Client: The site on my target, a BrnT family toxin from the Microgenomates group, features a tryptophan on a helix, beside a patch of strands.

The target sequence: MTRIEINNLVWNDWNVEHVKKHGLTKRIIENAILNIKAFRYGYRARIVLICEFKGNFISIVVDRKTEGKYYIVTARSADRKERKLTI

The starting design, a 91-residue minibinder: MEKEEEKRAIREIRRKAKELAELLQYLRNNASEEEVQKARDLLFDLIDMLALDIPYDDPEAPKLSNIVERLEKEIFRIKERLAREEEEEEQ

A model of the two together, with the target as the first chain:
Amino acid sequence: MTRIEINNLVWNDWNVEHVKKHGLTKRIIENAILNIKAFRYGYRARIVLICEFKGNFISIVVDRKTEGKYYIVTARSADRKERKLTI
Amino acid sequence: MEKEEEKRAIREIRRKAKELAELLQYLRNNASEEEVQKARDLLFDLIDMLALDIPYDDPEAPKLSNIVERLEKEIFRIKERLAREEEEEEQ
């Protein structure tokens, strides 16, 4: 898994509201995604990224789109199983 | 042990998808903004569980993903209709 650039993230009102439900903002996710500590594959073109922001682990699920774009499917504070991937 | 957790996650996804489907049937003719918000929250929960709580290679994953996608499209149809009805009332 290589770096993901902020300009390649796809945002809309829908996924902004989705992550807001978990207490996360677009800004927090954009900062966290620059610091990927672990990853695993998800269903279809999805990747689960375990990222670190200000000492906390955040799981960010992206869906790979055409032309190197990544749609933010969801994000939440990482649970124990997700944090264990970083060890 | 993990297989039992996975089976429970799949059952919970199916239960919540049924709950959302039933709500959307009601909302076809009786939509309110509050209830559409409830439907959205149920969909977000389903997306989270499908993305994070079941294995990516589980044979049920394609079926569940298709169900969730259909429910999402139905929510958008309801939202579009409400927006159109609001515009007509203002004119």

Consultant: That is target W14, and the binder's second and third helices both touch it. All structures and outcomes here come from computation, not experiment. Each trial swaps binder residues in the parent sequence, the best design so far.

Client: Take D48→N, S65→W and K79→Y. D48 hydrogen-bonds to target H18, H22 and T74, S65 to target R44, and K79 lies against target W14.

Consultant: This ranks far lower. N48 keeps the T74 bond but loses those to the histidines, W65 rests on target Y43 and R46, and Y79 hardly reaches W14. The histidines may prefer a charged acceptor, though the other swaps could share the blame.

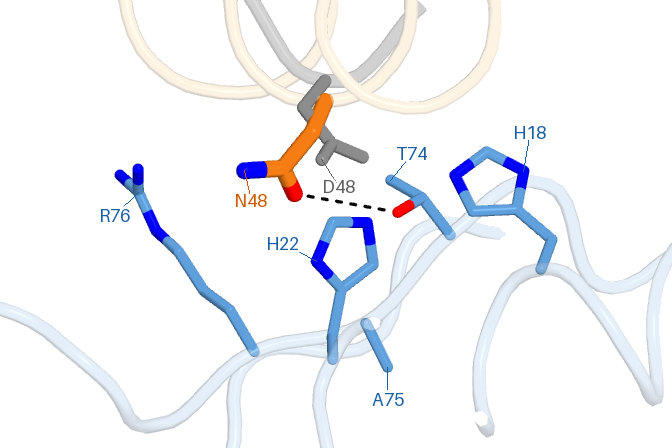
D48→N near target H18, H22 and T74, with the old side chain gray, the new one orange and target residues blue. These views use one predicted model apiece and draw its polar contacts as dashes; the text goes by what most predictions agree on, which may be fewer bonds.

Client: What about R40→F, D41→E and E72→K? Binder R40 touches target W14, D41 has a backbone hydrogen bond to target K21, and E72 hydrogen-bonds to W14.

Consultant: They are expected to hurt. F40 still meets W14, but E41 only grazes K21 and K72 has no stable partner. The lost polar contacts may be the cost.

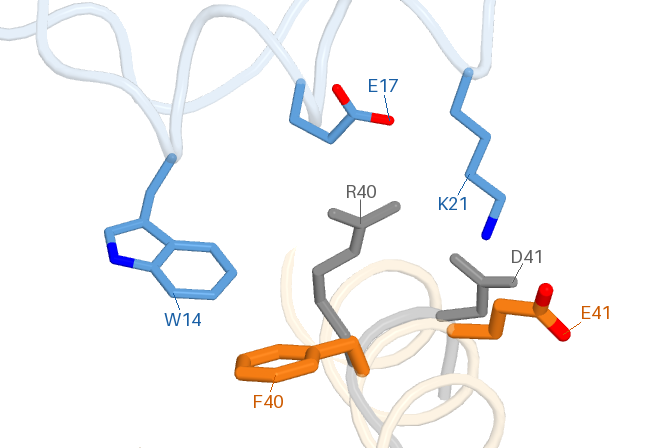
R40→F and D41→E with target W14, E17 and K21.

Client: And A61→V, S65→A and I75→L in the third helix? A61 and S65 sit on target Y43, S65 also bonds to target R44, and I75 brushes target W14.

Consultant: The trio ranks higher and becomes the parent sequence. V61 and A65 stay on Y43, binder L50 joins them, and L75 still only brushes W14. A more nonpolar cover for the tyrosine ring plausibly outweighs the lost polar contacts, but no single swap can be credited.

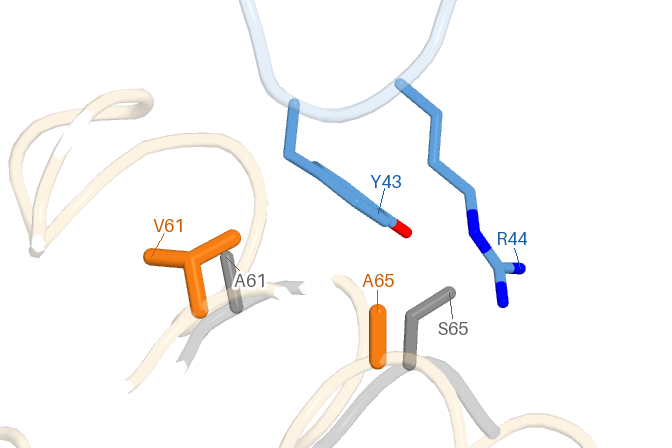
S65→A and A61→V beside target Y43 and R44.

Client: Then R40→A, E72→Q and E87→A? Binder R40 now touches target W14 and forms a salt bridge with target E17. E72 skims W14, and E87 has no lasting target contact.

Consultant: These are predicted to strengthen binding, and they join the parent sequence. A40 keeps the W14 contact, while Q72 and A87 contribute little directly. Binder Q37 now hydrogen-bonds to E17, L75 settles on W14, and D41 replaces D45 in a salt bridge with target K21. Trimming the arginine may let its neighbors fit better.

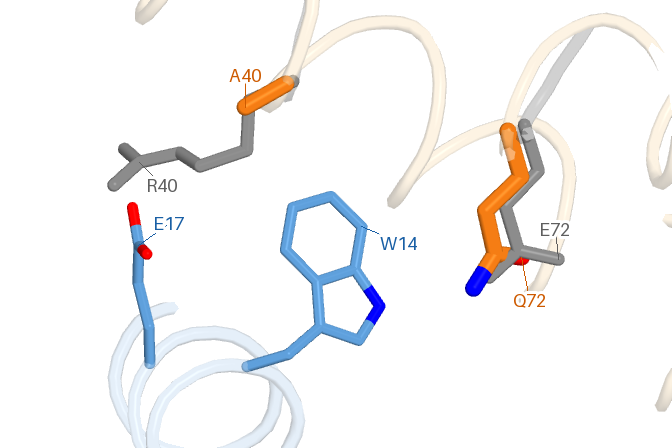
R40→A and E72→Q with target W14 and E17.

Client: How do E22→A, I54→V and P55→E fare? One is in the first helix and the others in a loop, none in steady contact with the target.

Consultant: The ranking is about level, so the parent sequence stays. The replacements find no partners either, which probably explains it, although binder V61 slips off target Y43.

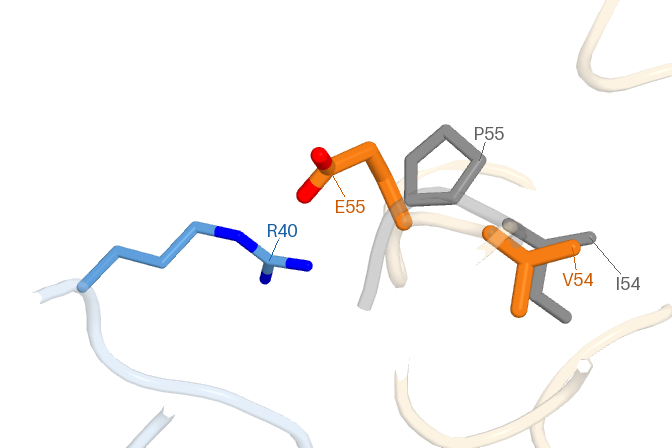
P55→E and I54→V near target R40.

Client: Consider A40→Q, L52→F and D57→E. A40 touches target W14, L52 nestles against target V48, V61 and R76, and D57 has no regular partner.

Consultant: No real change is expected. Q40 stays on W14 and E57 remains free. F52 leaves V48 and reaches target T74 and E82, while binder D53 loses its salt bridge to R76. Gains and losses may cancel.

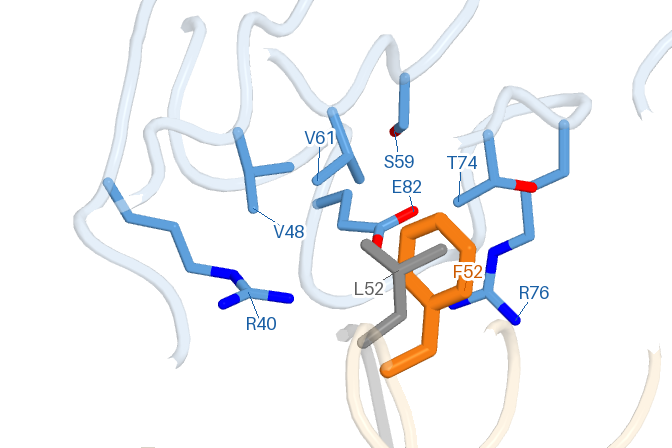
L52→F among target V48, V61, T74, R76 and E82.

Client: Suppose L52→F comes with L43→Q and F76→L, where both old residues lie on target W14?

Consultant: It ranks about the same as the parent sequence. Q43 and L76 both keep touching W14, and F52 makes the same trade as before. The tryptophan seems to accept some variety around it.

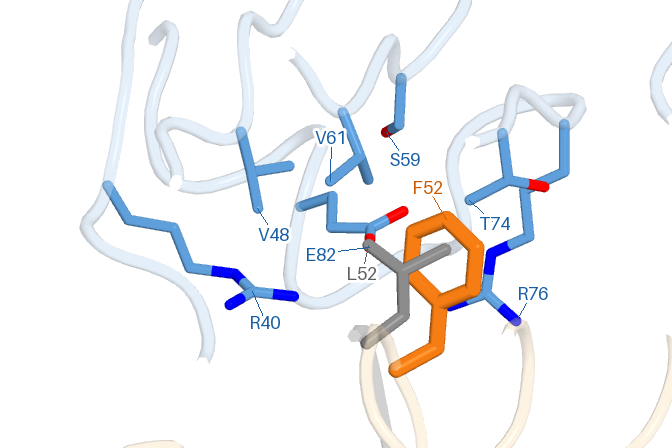
L52→F with target V48, V61, T74 and R76.

Client: What of D48→T, A51→W and Y56→W? D48 bonds to the target's histidines and T74, A51 touches target V61, and Y56 lies along target Y41, G42 and Y43.

Consultant: They are predicted to weaken binding greatly. No reliable binding arrangement emerges, so there are no new contacts to read. Losing the carboxylate or crowding a tryptophan into an alanine's space could each be responsible.

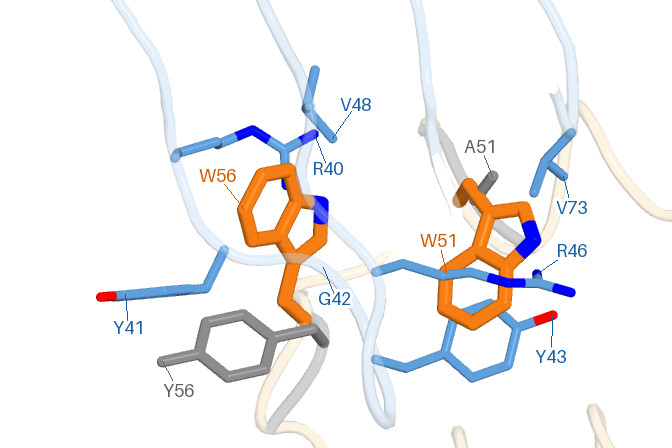
A51→W and Y56→W overlaid on the parent's pose, near target Y41, Y43 and V48.

Client: Now D48→S, L52→N and F76→L, altering the partners of the target's histidines, its V48 and V61, and its W14.

Consultant: The design ranks far lower, and the binder sits differently. S48 grazes target I47, N52 meets target R64, and L76 moves to target L85 and I87. Since F76→L was tolerated earlier, the likelier cause is losing the acid at 48, the nonpolar anchor at 52, or both.

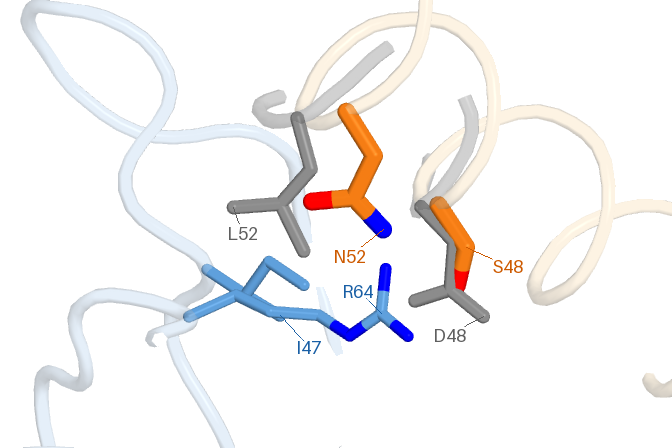
L52→N and D48→S near target I47 and R64, with the old binder overlaid on the new pose.

Client: How about Q37→R, D41→N and L43→Q? Q37 hydrogen-bonds to target E17, D41 pairs with target K21, and L43 touches target W14.

Consultant: They are expected neither to help nor to hurt, and are not kept. R37 loses E17, N41 has a backbone bond to K21, and Q43 stays on W14. Binder D45 resumes its salt bridge with K21, which may compensate.

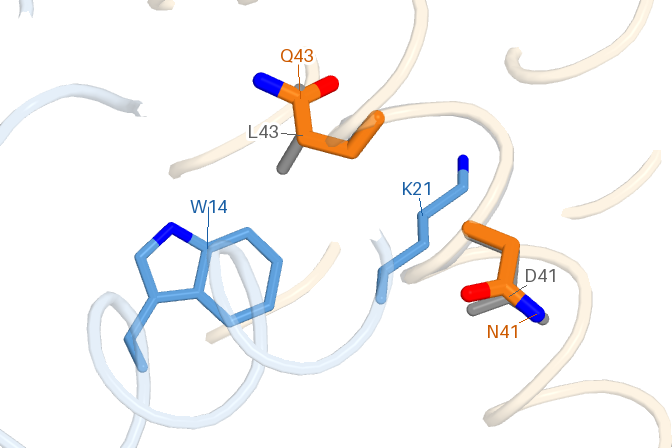
D41→N and L43→Q with target W14 and K21.

Client: Take L52→F, N66→R and F76→L. L52 lies on the target's valines and R76, N66 hydrogen-bonds to target R44, and F76 touches target W14.

Consultant: Here the ranking drops sharply. F52 stays in its patch, again without binder D53's salt bridge, but R66 and L76 hold no steady contacts. The swaps at 52 and 76 were tolerated alongside L43→Q, so I suspect R66, a positive charge where R44 had a partner.

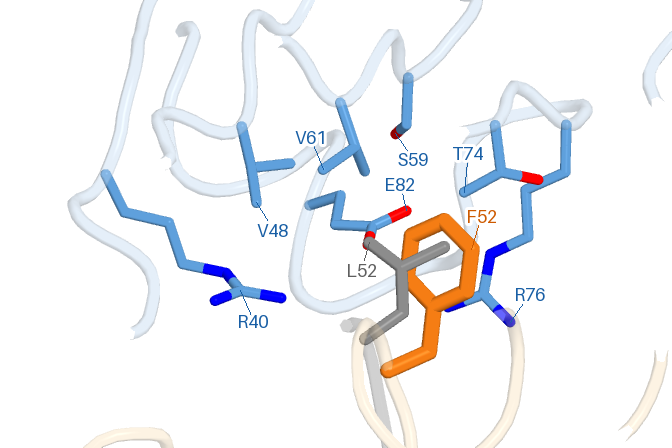
L52→F beside target S59, V61, T74 and R76.

Client: And the same positions, from the same starting contacts, as L52→F, N66→D and F76→D?

Consultant: That set ranks lower. D66 forms a salt bridge with target R44 and D76 hydrogen-bonds to target W14, while F52 again comes without the bridge to target R76. The new pairings may not repay the cost of stripping water from acids and giving up the phenyl ring at 76.

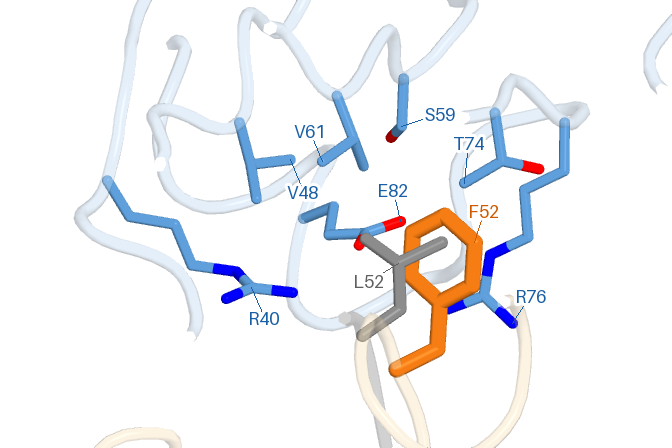
L52→F against target V61, T74 and R76.

Client: What happens with F44→N, L50→I and L52→N? F44 spans target W14, E17, H18 and K21, L50 touches target Y43, and L52 covers target V48 and V61.

Consultant: Expect them to hurt badly. The prediction yields no trustworthy complex. Small polar amides at 44 and 52 probably remove too much nonpolar surface, though their separate effects are unknown.

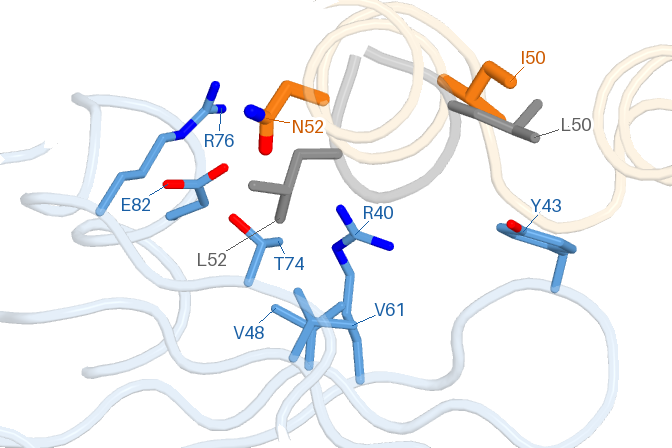
L52→N and L50→I overlaid on the parent's pose, near target Y43, V48 and V61.

Client: Next, D41→S, A51→D and L52→I. D41 pairs with target K21, while A51 and L52 share target V61.

Consultant: Binding is predicted to weaken considerably. S41 hydrogen-bonds to K21, D51 gains a salt bridge with target R46, and I52 loses target V48. Binder A40 and L43 also leave target W14. A charge pressed against valine, or isoleucine's branching, may disturb how the helix sits.

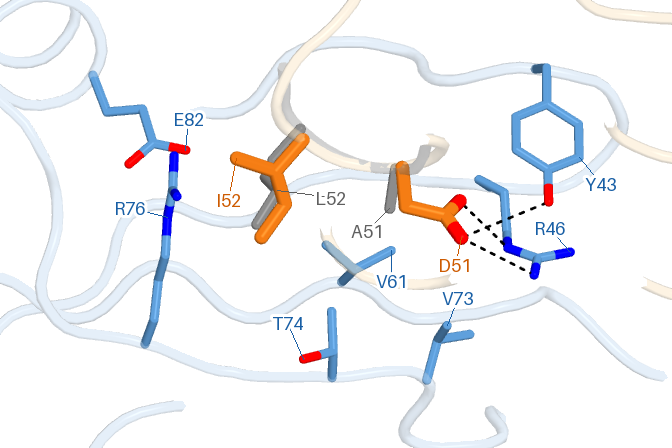
L52→I and A51→D with target Y43, R46, V61 and R76.

Client: What about A40→K, A51→P and L52→A? A40 is on target W14, and the others are on that valine patch.

Consultant: This ranks far below the parent sequence. K40 gains a salt bridge with target E17, but P51 scarcely touches target Y43 and A52 loses hold of the target. Proline probably distorts the helix, and alanine seems too short to replace leucine.

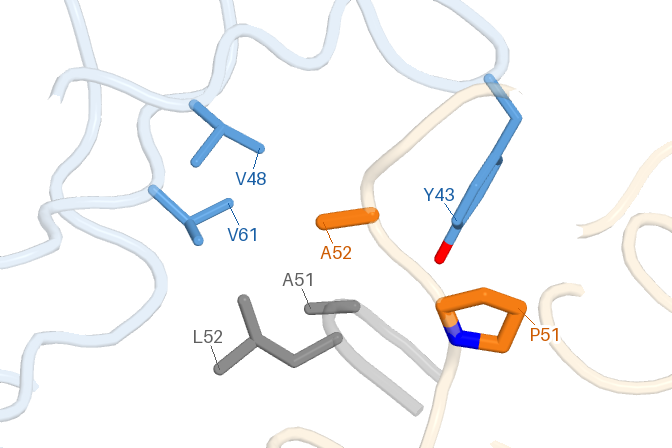
L52→A and A51→P near target Y43, V48 and V61, with the old binder overlaid on the new pose.

Client: And A40→P, D48→S and A65→M? The old residues meet, respectively, target W14, the target's histidines and T74, and target Y43.

Consultant: A large loss in binding is predicted, with no dependable placement of the binder. The aspartate's removal is again a suspect, but so is a proline within the second helix.

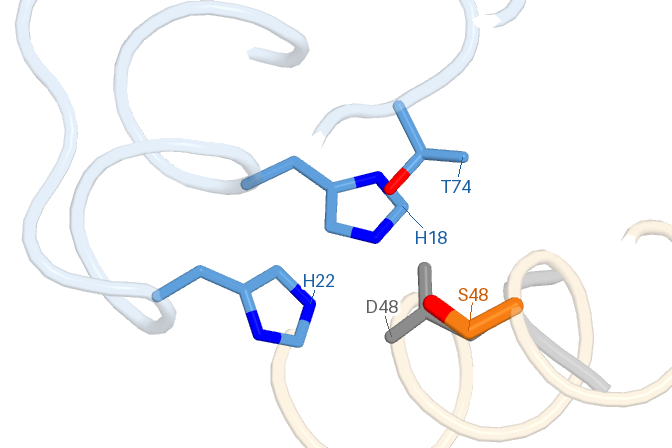
D48→S overlaid on the parent's pose, near target H18, H22 and T74.

Client: Consider A51→L, L52→Y and F76→Q, replacing residues on target V61, on target V48, V61 and R76, and on target W14.

Consultant: They rank much lower. L51 spreads onto target Y43 and R46, and Y52 hydrogen-bonds to target S59 but leaves both valines. Q76 loses W14, and the salt bridges of binder D41 and D53 disappear. The added bulk may push the helix out of place.

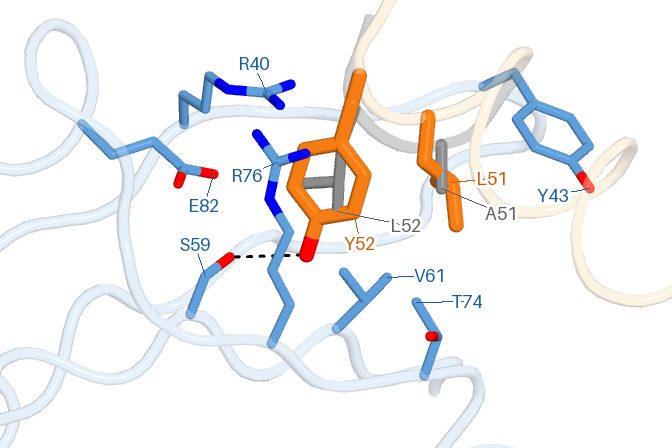
L52→Y and A51→L with target Y43, S59, V61 and R76.

Client: Which design is best overall, and what does this target want?

Consultant: It is the parent sequence carrying R40→A, A61→V, S65→A, E72→Q, I75→L and E87→A. It ranks higher than the start, with a confidently predicted interface.

Its sequence: MEKEEEKRAIREIRRKAKELAELLQYLRNNASEEEVQKAADLLFDLIDMLALDIPYDDPEVPKLANIVERLQKELFRIKERLAREEAEEEQ

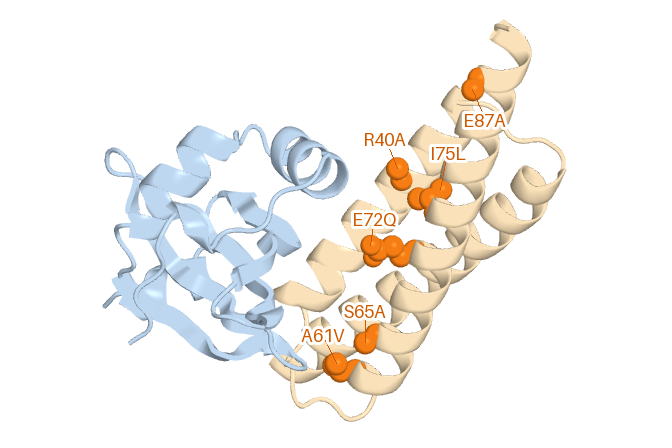
The final complex, with the target pale blue, the binder pale orange and side chains changed from the start as orange spheres.

Consultant: Because swaps came in groups, each preference is an inference. The predictions favor a second helix with aromatic F44 against target W14 and H18, acidic D48 bonding to target H18, H22 and T74, and small A51 beside L52 on the target's valines. Phenylalanine at 52 is sometimes tolerated, but brings no gain.

They also favor nonpolar L50, V61 and A65 around target Y43, and A40, L75 and F76 around target W14. At the edges, binder D53 pairs with target R76, N66 and E69 with target R44, and D41 or D45 with target K21. Positions 37, 41 and 43 allow some variation.

Avoid replacing D48, putting bulk or charge at 51, small or polar residues at 52, arginine at 66, or proline in the second helix. A new salt bridge is no assurance of a higher rank when the nonpolar fit suffers.